Antibody Fv variants against an actinomycete AAA+ ATPase domain-containing protein

Target, an AAA+ ATPase domain-containing protein from Actinomycetota: MAIVSATGLGLRTRRGWVFRDVTLAVEPGELLALTGPAGSGRSSLLLALAGHFRTTTGGHELTGRAGIGYVPGLNEPERGLTAAEHVRERLLLLGQRPRGRGVFANRATELLADLPLDEATLGRDLTPYQRQRLMLRLAELPHGAGEPALIVADDVDAGLDTAERAWLWRSLEDLAEQGRAVVVTCREPAGKATEYPMENR

Starting Fv, with heavy (HC) and light (LC) chains each numbered sequentially: VH: EVQLQESGPSLVKPSQTLSLTCSVTGDSIDDPLVSWIRKFPGNKLEYMGYINYGGSTNYHPSLKSRISITRDTSKNQYYLQLNSVTTEDTATYYCASRPRPVWGAGTTVTVSS VL: DIVLTQSPATLSVTPGDSVSLSCRASQSVYSYLHWYQQKSHESPRLLIKYASIRASGIPSRFSGSGSGTDFTLSINSVETEDFGMYFCQQSYAAPSTFGGGTKLEIK

Predicted structure:
Amino acid sequence: MAIVSATGLGLRTRRGWVFRDVTLAVEPGELLALTGPAGSGRSSLLLALAGHFRTTTGGHELTGRAGIGYVPGLNEPERGLTAAEHVRERLLLLGQRPRGRGVFANRATELLADLPLDEATLGRDLTPYQRQRLMLRLAELPHGAGEPALIVADDVDAGLDTAERAWLWRSLEDLAEQGRAVVVTCREPAGKATEYPMENR
Amino acid sequence: EVQLQESGPSLVKPSQTLSLTCSVTGDSIDDPLVSWIRKFPGNKLEYMGYINYGGSTNYHPSLKSRISITRDTSKNQYYLQLNSVTTEDTATYYCASRPRPVWGAGTTVTVSS
Amino acid sequence: DIVLTQSPATLSVTPGDSVSLSCRASQSVYSYLHWYQQKSHESPRLLIKYASIRASGIPSRFSGSGSGTDFTLSINSVETEDFGMYFCQQSYAAPSTFGGGTKLEIK
């Protein structure tokens, strides 16, 4: 069954439609890429699918919770915090309190271990690739009794060189392989991503 | 495709240092994390530690005083050093990299006089 | 450190039987629990990742369930090639730890 679905979904403002007549579904294990020109509503649709705000028309269903990765202007690393501090802060906000002396720090260490960054790296010093990887890792963390069923991230291929693009798409595929639905915006989808091209309205 | 292979001595005397090499071949992982795991004769597995992208290490607390994991990125080799071994360190030693479970074939080390 | 306790230590069965193996964590590891199979003279083989997701190429007779502290690996209709050791592993917090293993052997 789909993790997230939209049926004729639309968002209208005074200046017209941001997007309209969007019909899609994302199953567990699927990676969907929203493409299209600037101003076509990709980020708005991404956030609408994650349940971030109400839409105007159509239907939206989300089974479980969404984790939101990097979204320029909305969800970004704090410039003055280290990567480790980001993880520790997120764990506190999510109510994750591993028991035992030092286990909290050991959780943060494990979460950062396989990322291509030093845990002491400040948010302002993260490369675009490192920023995406950190924010995705924060987005996947469980809340309460469960893990997010949907992961969303914006503008995932911006500022990446050829090798970084390949590694990013592989990391997104890995998230989907955990049984999640993954929805991103990008300029040029790669890997096993299914493309949903957005059009002007 | 990434492949890992362990190499080193099959016999080490007590009180000496055990030194093993993990050679990594095939397509490079942009951010390799290499772990060492050992399996004791009773089929118990122990995660010994790892070395990550930045060269930072994390070691099992019981081994912290005598273990060292290092690397030579120019040779794409990763090293395990375990000091002051005893017969209880007799085990099959594996290296593994992420994404898991990319494992080497293992190398059996006996600690005996 | 998070302790994983596997039971039973040994399970003797006839091919065709269905079995369940238990792994209990000393604290919640959410879904960061994985199952490995290890046959004699082989490297460990990942069976189930994240509690319930079969790894690529793993037969459908293997399934995993549970979350938090209590996890189960199920083998529906054991085949002769399934005999060997089974380990659970947590990747929730460093250091990663393994359970003590369950030996699946022919009756």

The structures and binding effects here may be plausible, but all are computed and none is measured.

1. The first candidate swaps HC serine 28 to arginine and LC tyrosine 92 to arginine. Predicted binding is much weaker than for the starting design, which remains the reference. LC Tyr92 had hydrogen-bonded to target Gln96 and lain against Pro98 and Arg107, while HC Ser28 only grazed target Trp167. A positive charge beside Arg107 may be repelled, but no reliable pose emerges to check this.

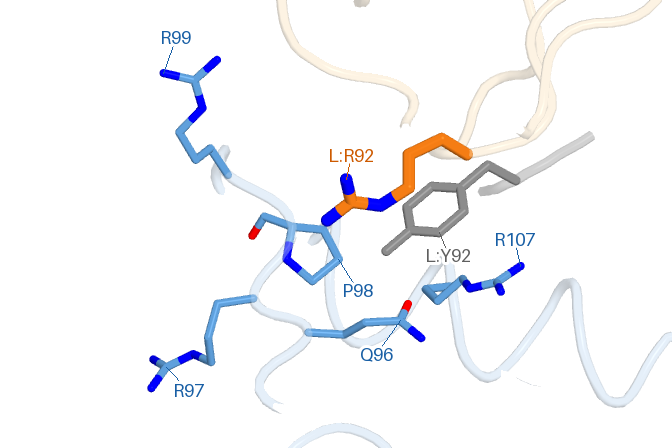
LC tyrosine 92 to arginine, overlaid on the reference pose near target Gln96, Pro98 and Arg107, with the old side chain gray, the new one orange and the target blue. Only one of the repeated predictions is pictured each time, with dashes for its possible hydrogen bonds; a bond that most other predictions lack is treated as absent in the text.

2. HC aspartate 30 to tryptophan, HC leucine 33 to isoleucine and LC alanine 94 to aspartate are together computed to be strongly unfavorable. In the reference these positions meet target Trp167, Ala113 and Asp114, and Asn106, respectively. Added bulk, altered branching or new charge could each disturb the fit, and the uncertain model cannot separate them.

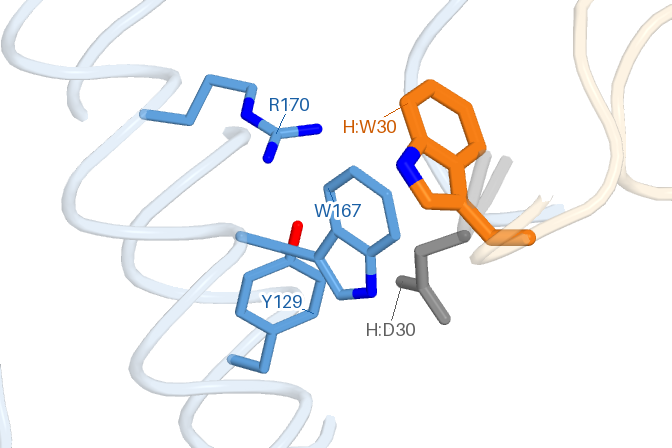
HC aspartate 30 to tryptophan, overlaid on the reference pose near target Tyr129, Trp167 and Arg170.

3. With HC aspartate 30 to glutamate and HC tyrosine 53 to glutamate, the Fv is predicted to bind far worse and has no dependable pose. The first swap merely lengthens an acid beside target Trp167. The second replaces a ring resting on target Pro116 with a charge, making it the likelier culprit.

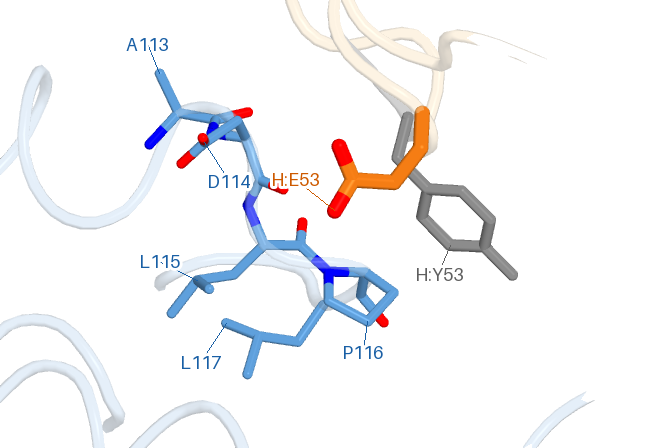
HC tyrosine 53 to glutamate, overlaid on the reference pose beside target Ala113 through Leu117.

4. This candidate combines HC leucine 33 to tyrosine, HC tyrosine 50 to isoleucine and LC serine 31 to aspartate. The predicted effect is strongly negative. Both HC residues had covered target Ala113, and LC Ser31 had hydrogen-bonded to target Glu147, which an aspartate would probably repel. The new placement is too uncertain to confirm that.

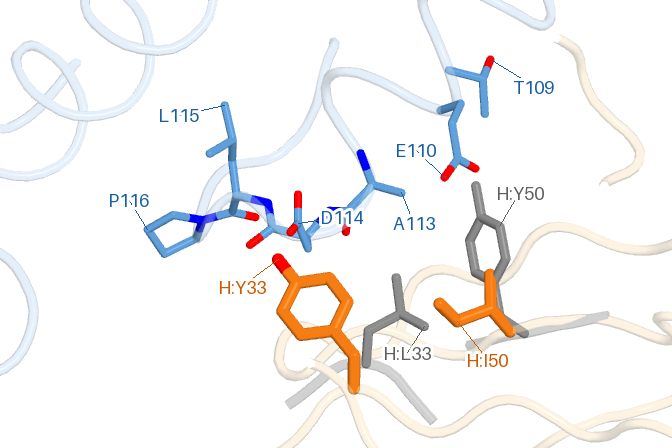
HC leucine 33 to tyrosine and tyrosine 50 to isoleucine, overlaid on the reference pose near target Ala113 and Asp114.

5. Pairing HC leucine 33 to tyrosine with HC tyrosine 53 to isoleucine makes predicted binding weaker. HC Tyr33 keeps target Asp114 but loses Ala113, while HC Ile53 keeps Pro116 and reaches Trp167. Polar contacts also appear, including a salt bridge from HC Asp31 to target Arg133. The contacts leave the decline unexplained, unless the cover on Ala113 outweighs these gains.

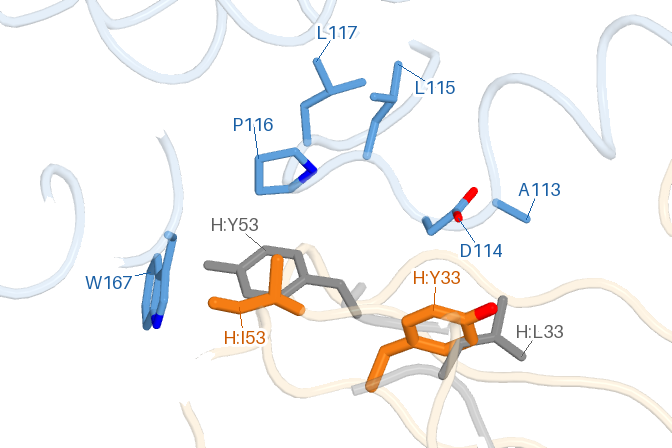
HC tyrosine 53 to isoleucine and leucine 33 to tyrosine, with target Ala113 through Leu117 and Trp167.

6. HC asparagine 52 to isoleucine, HC tyrosine 53 to valine and LC tyrosine 92 to aspartate give a candidate predicted to bind much worse. No trustworthy pose results. HC Asn52 only brushed target Ala113, so I suspect the loss of the rings against target Pro116 and Arg107. Aspartate could in principle pair with Arg107, but offers little packing surface.

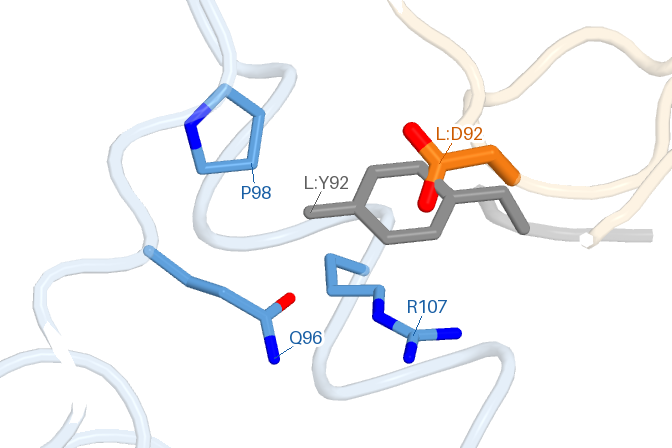
LC tyrosine 92 to aspartate, overlaid on the reference pose near target Gln96, Pro98 and Arg107.

7. Swapping HC serine 28 to proline, HC aspartate 30 to glutamate and HC aspartate 31 to tyrosine is computed to be favorable, and this becomes the reference. HC Glu30 stays against target Trp167, while HC Pro28 and Tyr31 make no lasting contact. HC Ile29 now meets Trp167 too, although the light chain loses contacts with target Pro98 and Arg99. The swaps may reshape CDR-H1 to suit the indole ring, but none can be credited alone.

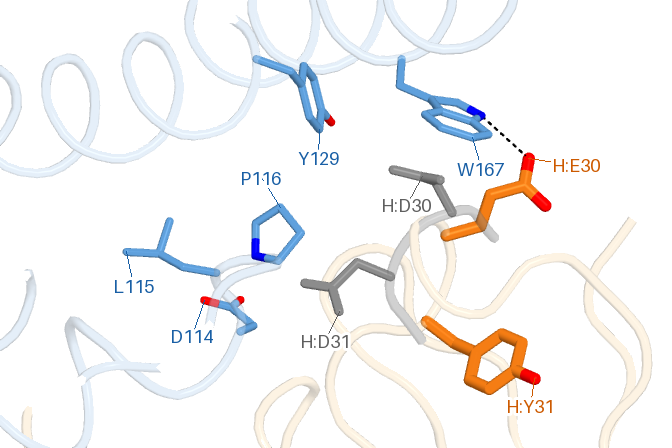
HC aspartate 30 to glutamate and aspartate 31 to tyrosine, with target Pro116, Tyr129 and Trp167.

8. For HC arginine 100 to isoleucine plus LC alanine 93 to serine, the predicted effect is negative. HC Arg100 had formed a salt bridge with target Asp174 and lain along Arg170 despite their like charges, and isoleucine holds neither. LC Ser93 only skims target Asn106, where alanine had packed. These losses seem to outweigh gains such as a hydrogen bond from HC Ser56 to target Asp118.

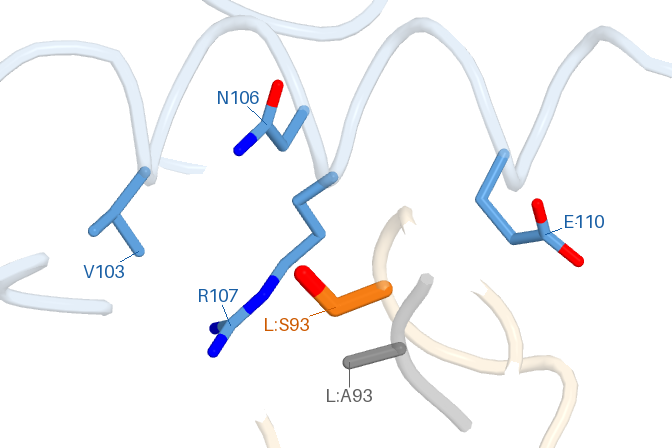
LC alanine 93 to serine, with target Val103, Asn106, Arg107 and Glu110.

9. The candidate with HC asparagine 52 to aspartate and LC tyrosine 92 to valine is predicted to bind worse. HC Asp52 sits against target Ala113, and LC Val92 keeps both the packing and the backbone hydrogen bond with target Arg107. However, the pose shifts, breaking backbone hydrogen bonds from LC Ser31 to target Glu147 and LC Ala94 to target Asn106. The cost may lie there.

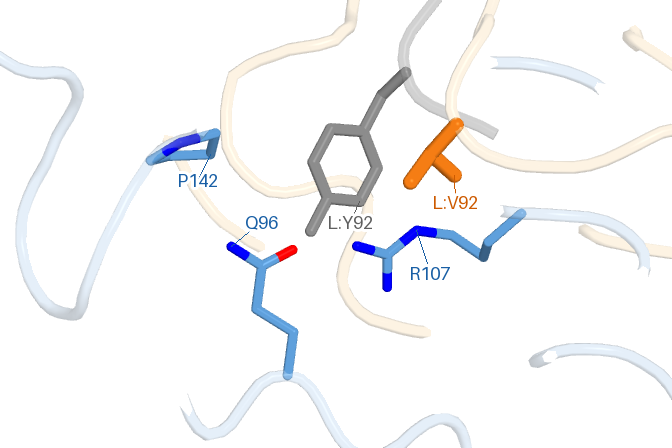
LC tyrosine 92 to valine, with target Gln96, Arg107 and Pro142.

10. HC aspartate 27 to asparagine, LC tyrosine 32 to phenylalanine and LC serine 91 to alanine are jointly computed to be unfavorable. LC Phe32 keeps target Pro142 and adds Arg107, and LC position 91 stays marginal. But HC positions 27 and 29 both leave target Trp167, and LC Ser31 loses its backbone bond to target Glu147, which plausibly explains the decline.

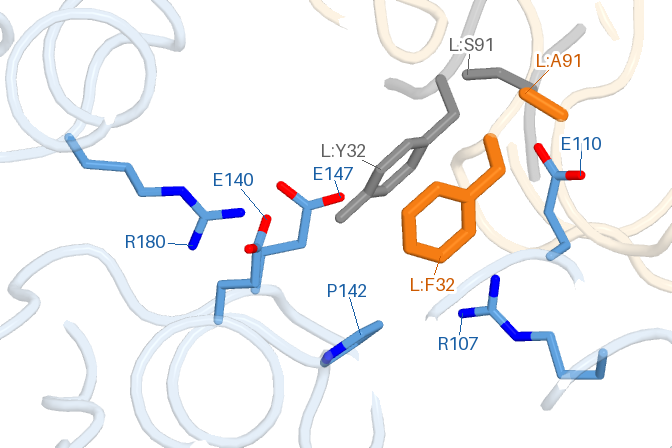
LC tyrosine 32 to phenylalanine and serine 91 to alanine, with target Arg107, Glu110, Pro142 and Glu147.

11. With LC tyrosine 32 to lysine and LC isoleucine 53 to phenylalanine, predicted binding is stronger, and both swaps enter the reference. LC Lys32 trades packing on target Pro142 for a salt bridge with Glu147, although it comes close to the like-charged Arg180. LC Phe53 spreads over target Gly29, Glu177, Gln178 and Gly179, where isoleucine hardly reached Glu177. Glycines leave room for a flat ring, so either swap could be helping.

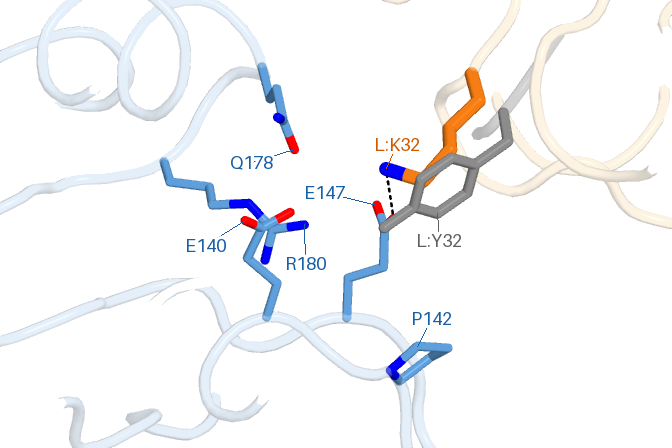
LC tyrosine 32 to lysine, with target Pro142, Glu147 and Arg180.

12. HC tyrosine 31 to phenylalanine comes with LC serine 96 to leucine. The predicted effect is positive, making this the reference. Neither position holds a steady target contact before or after, and HC Asn52 loses a hydrogen bond to the backbone of target Ala113. The contacts do not explain the gain, and better packing within the Fv is only a guess.

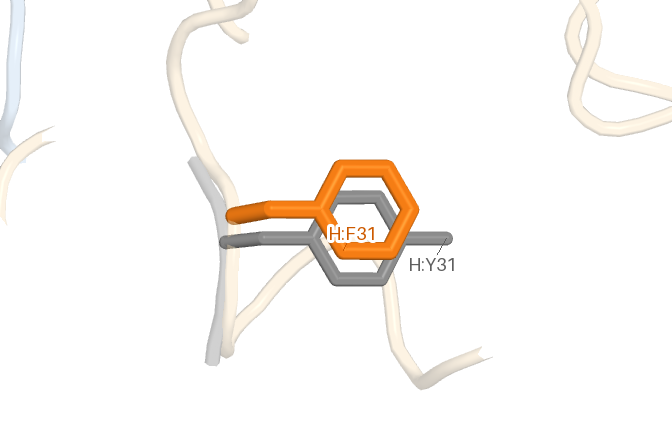
HC tyrosine 31 to phenylalanine, with no target residue near enough to draw.

13. After HC proline 32 to arginine and LC serine 31 to tyrosine, the Fv is predicted to bind far worse. HC Pro32 had nestled against target Asp114, Leu115 and Pro116, all of which arginine gives up, and LC Tyr31 loses serine's hydrogen bonds to target Glu147. The pose shifts and CDR-H1 sheds contacts with target Trp167. A new salt bridge from HC Arg98 to target Glu110 apparently cannot compensate.

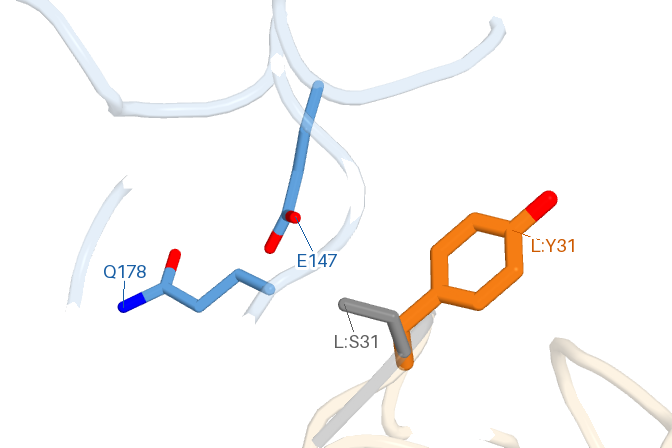
LC serine 31 to tyrosine, with target Glu147 and Gln178.

14. HC isoleucine 29 to phenylalanine and LC lysine 32 to tyrosine leave predicted binding weaker. HC Ile29 had touched both target Pro116 and Trp167, whereas the larger ring holds neither. The restored LC Tyr32 meets target Arg107 and Pro142 but forfeits the Glu147 salt bridge. The Fv adopts a different pose, so the cause may not be local.

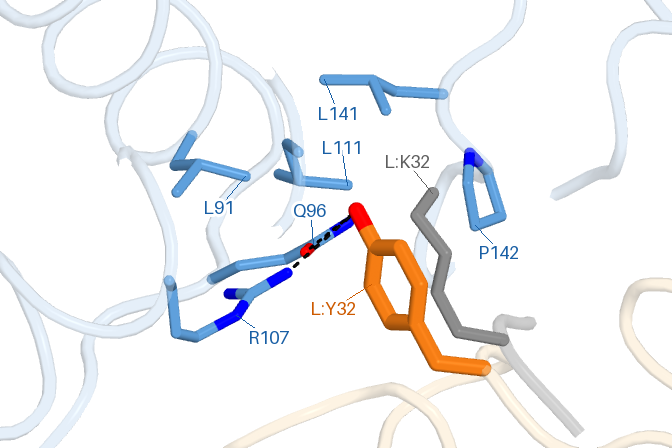
LC lysine 32 to tyrosine, with the old binder overlaid on the new pose near target Gln96, Arg107 and Pro142.

15. Combining HC proline 32 to aspartate with HC leucine 33 to tyrosine is computed to be very unfavorable. HC Tyr33 retains target Ala113 and Asp114, but HC Asp32 loses proline's hold on target residues 114 to 116. The same CDR-H1 contacts with target Pro116 and Trp167 vanish as in candidate 13. Since the two replacements have opposite charges, proline's shape and rigidity are probably what matter.

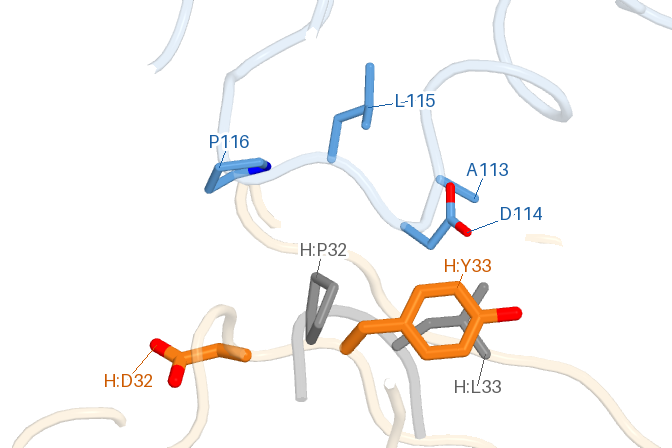
HC proline 32 to aspartate and leucine 33 to tyrosine, with target Ala113 through Pro116.

Candidate 12 is the best overall, with a confidently modelled interface and far stronger predicted binding than the start. It carries HC Pro28, Glu30 and Phe31, and LC Lys32, Phe53 and Leu96.

Final Fv: VH: EVQLQESGPSLVKPSQTLSLTCSVTGDPIEFPLVSWIRKFPGNKLEYMGYINYGGSTNYHPSLKSRISITRDTSKNQYYLQLNSVTTEDTATYYCASRPRPVWGAGTTVTVSS VL: DIVLTQSPATLSVTPGDSVSLSCRASQSVYSKLHWYQQKSHESPRLLIKYASFRASGIPSRFSGSGSGTDFTLSINSVETEDFGMYFCQQSYAAPLTFGGGTKLEIK

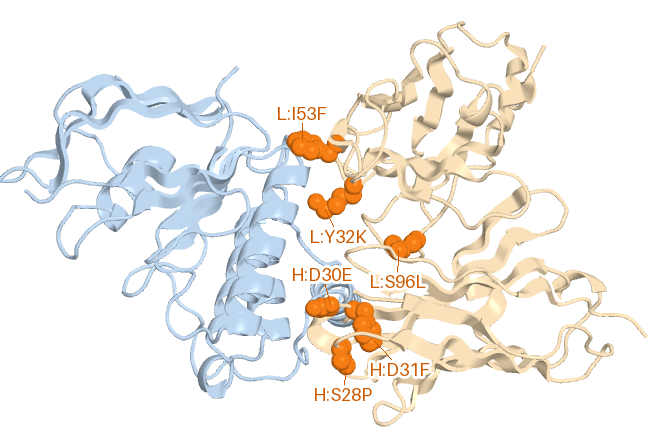
The final complex, with the target pale blue, the binder pale orange and the side chains that differ from the start as orange spheres.

On the heavy chain, the predictions favor close, largely nonpolar cover for target Ala113 through Leu117: compact Ile29, Pro32 and Leu33, flanked by the rings of Tyr50 and Tyr53. HC Asp27, Ile29 and Glu30 gather around target Trp167, and HC Arg100 supplies a positive partner for target Asp174.

On the light chain, they favor hydrogen bonding and positive charge toward the target's glutamates, with Ser31 and Lys32 at Glu147 and Lys49 at Glu177. Aromatic rings suit the surfaces nearby: LC Tyr30 at target Pro142, LC Tyr50 and Phe53 around target Gln178, and LC Tyr92 along target Arg107.

They argue against charged replacements at HC 32, HC 53 or LC 92, larger rings at HC 29 or 33, and acid or bulk at LC 31. Every swap came with others, so these preferences are inferred from combinations.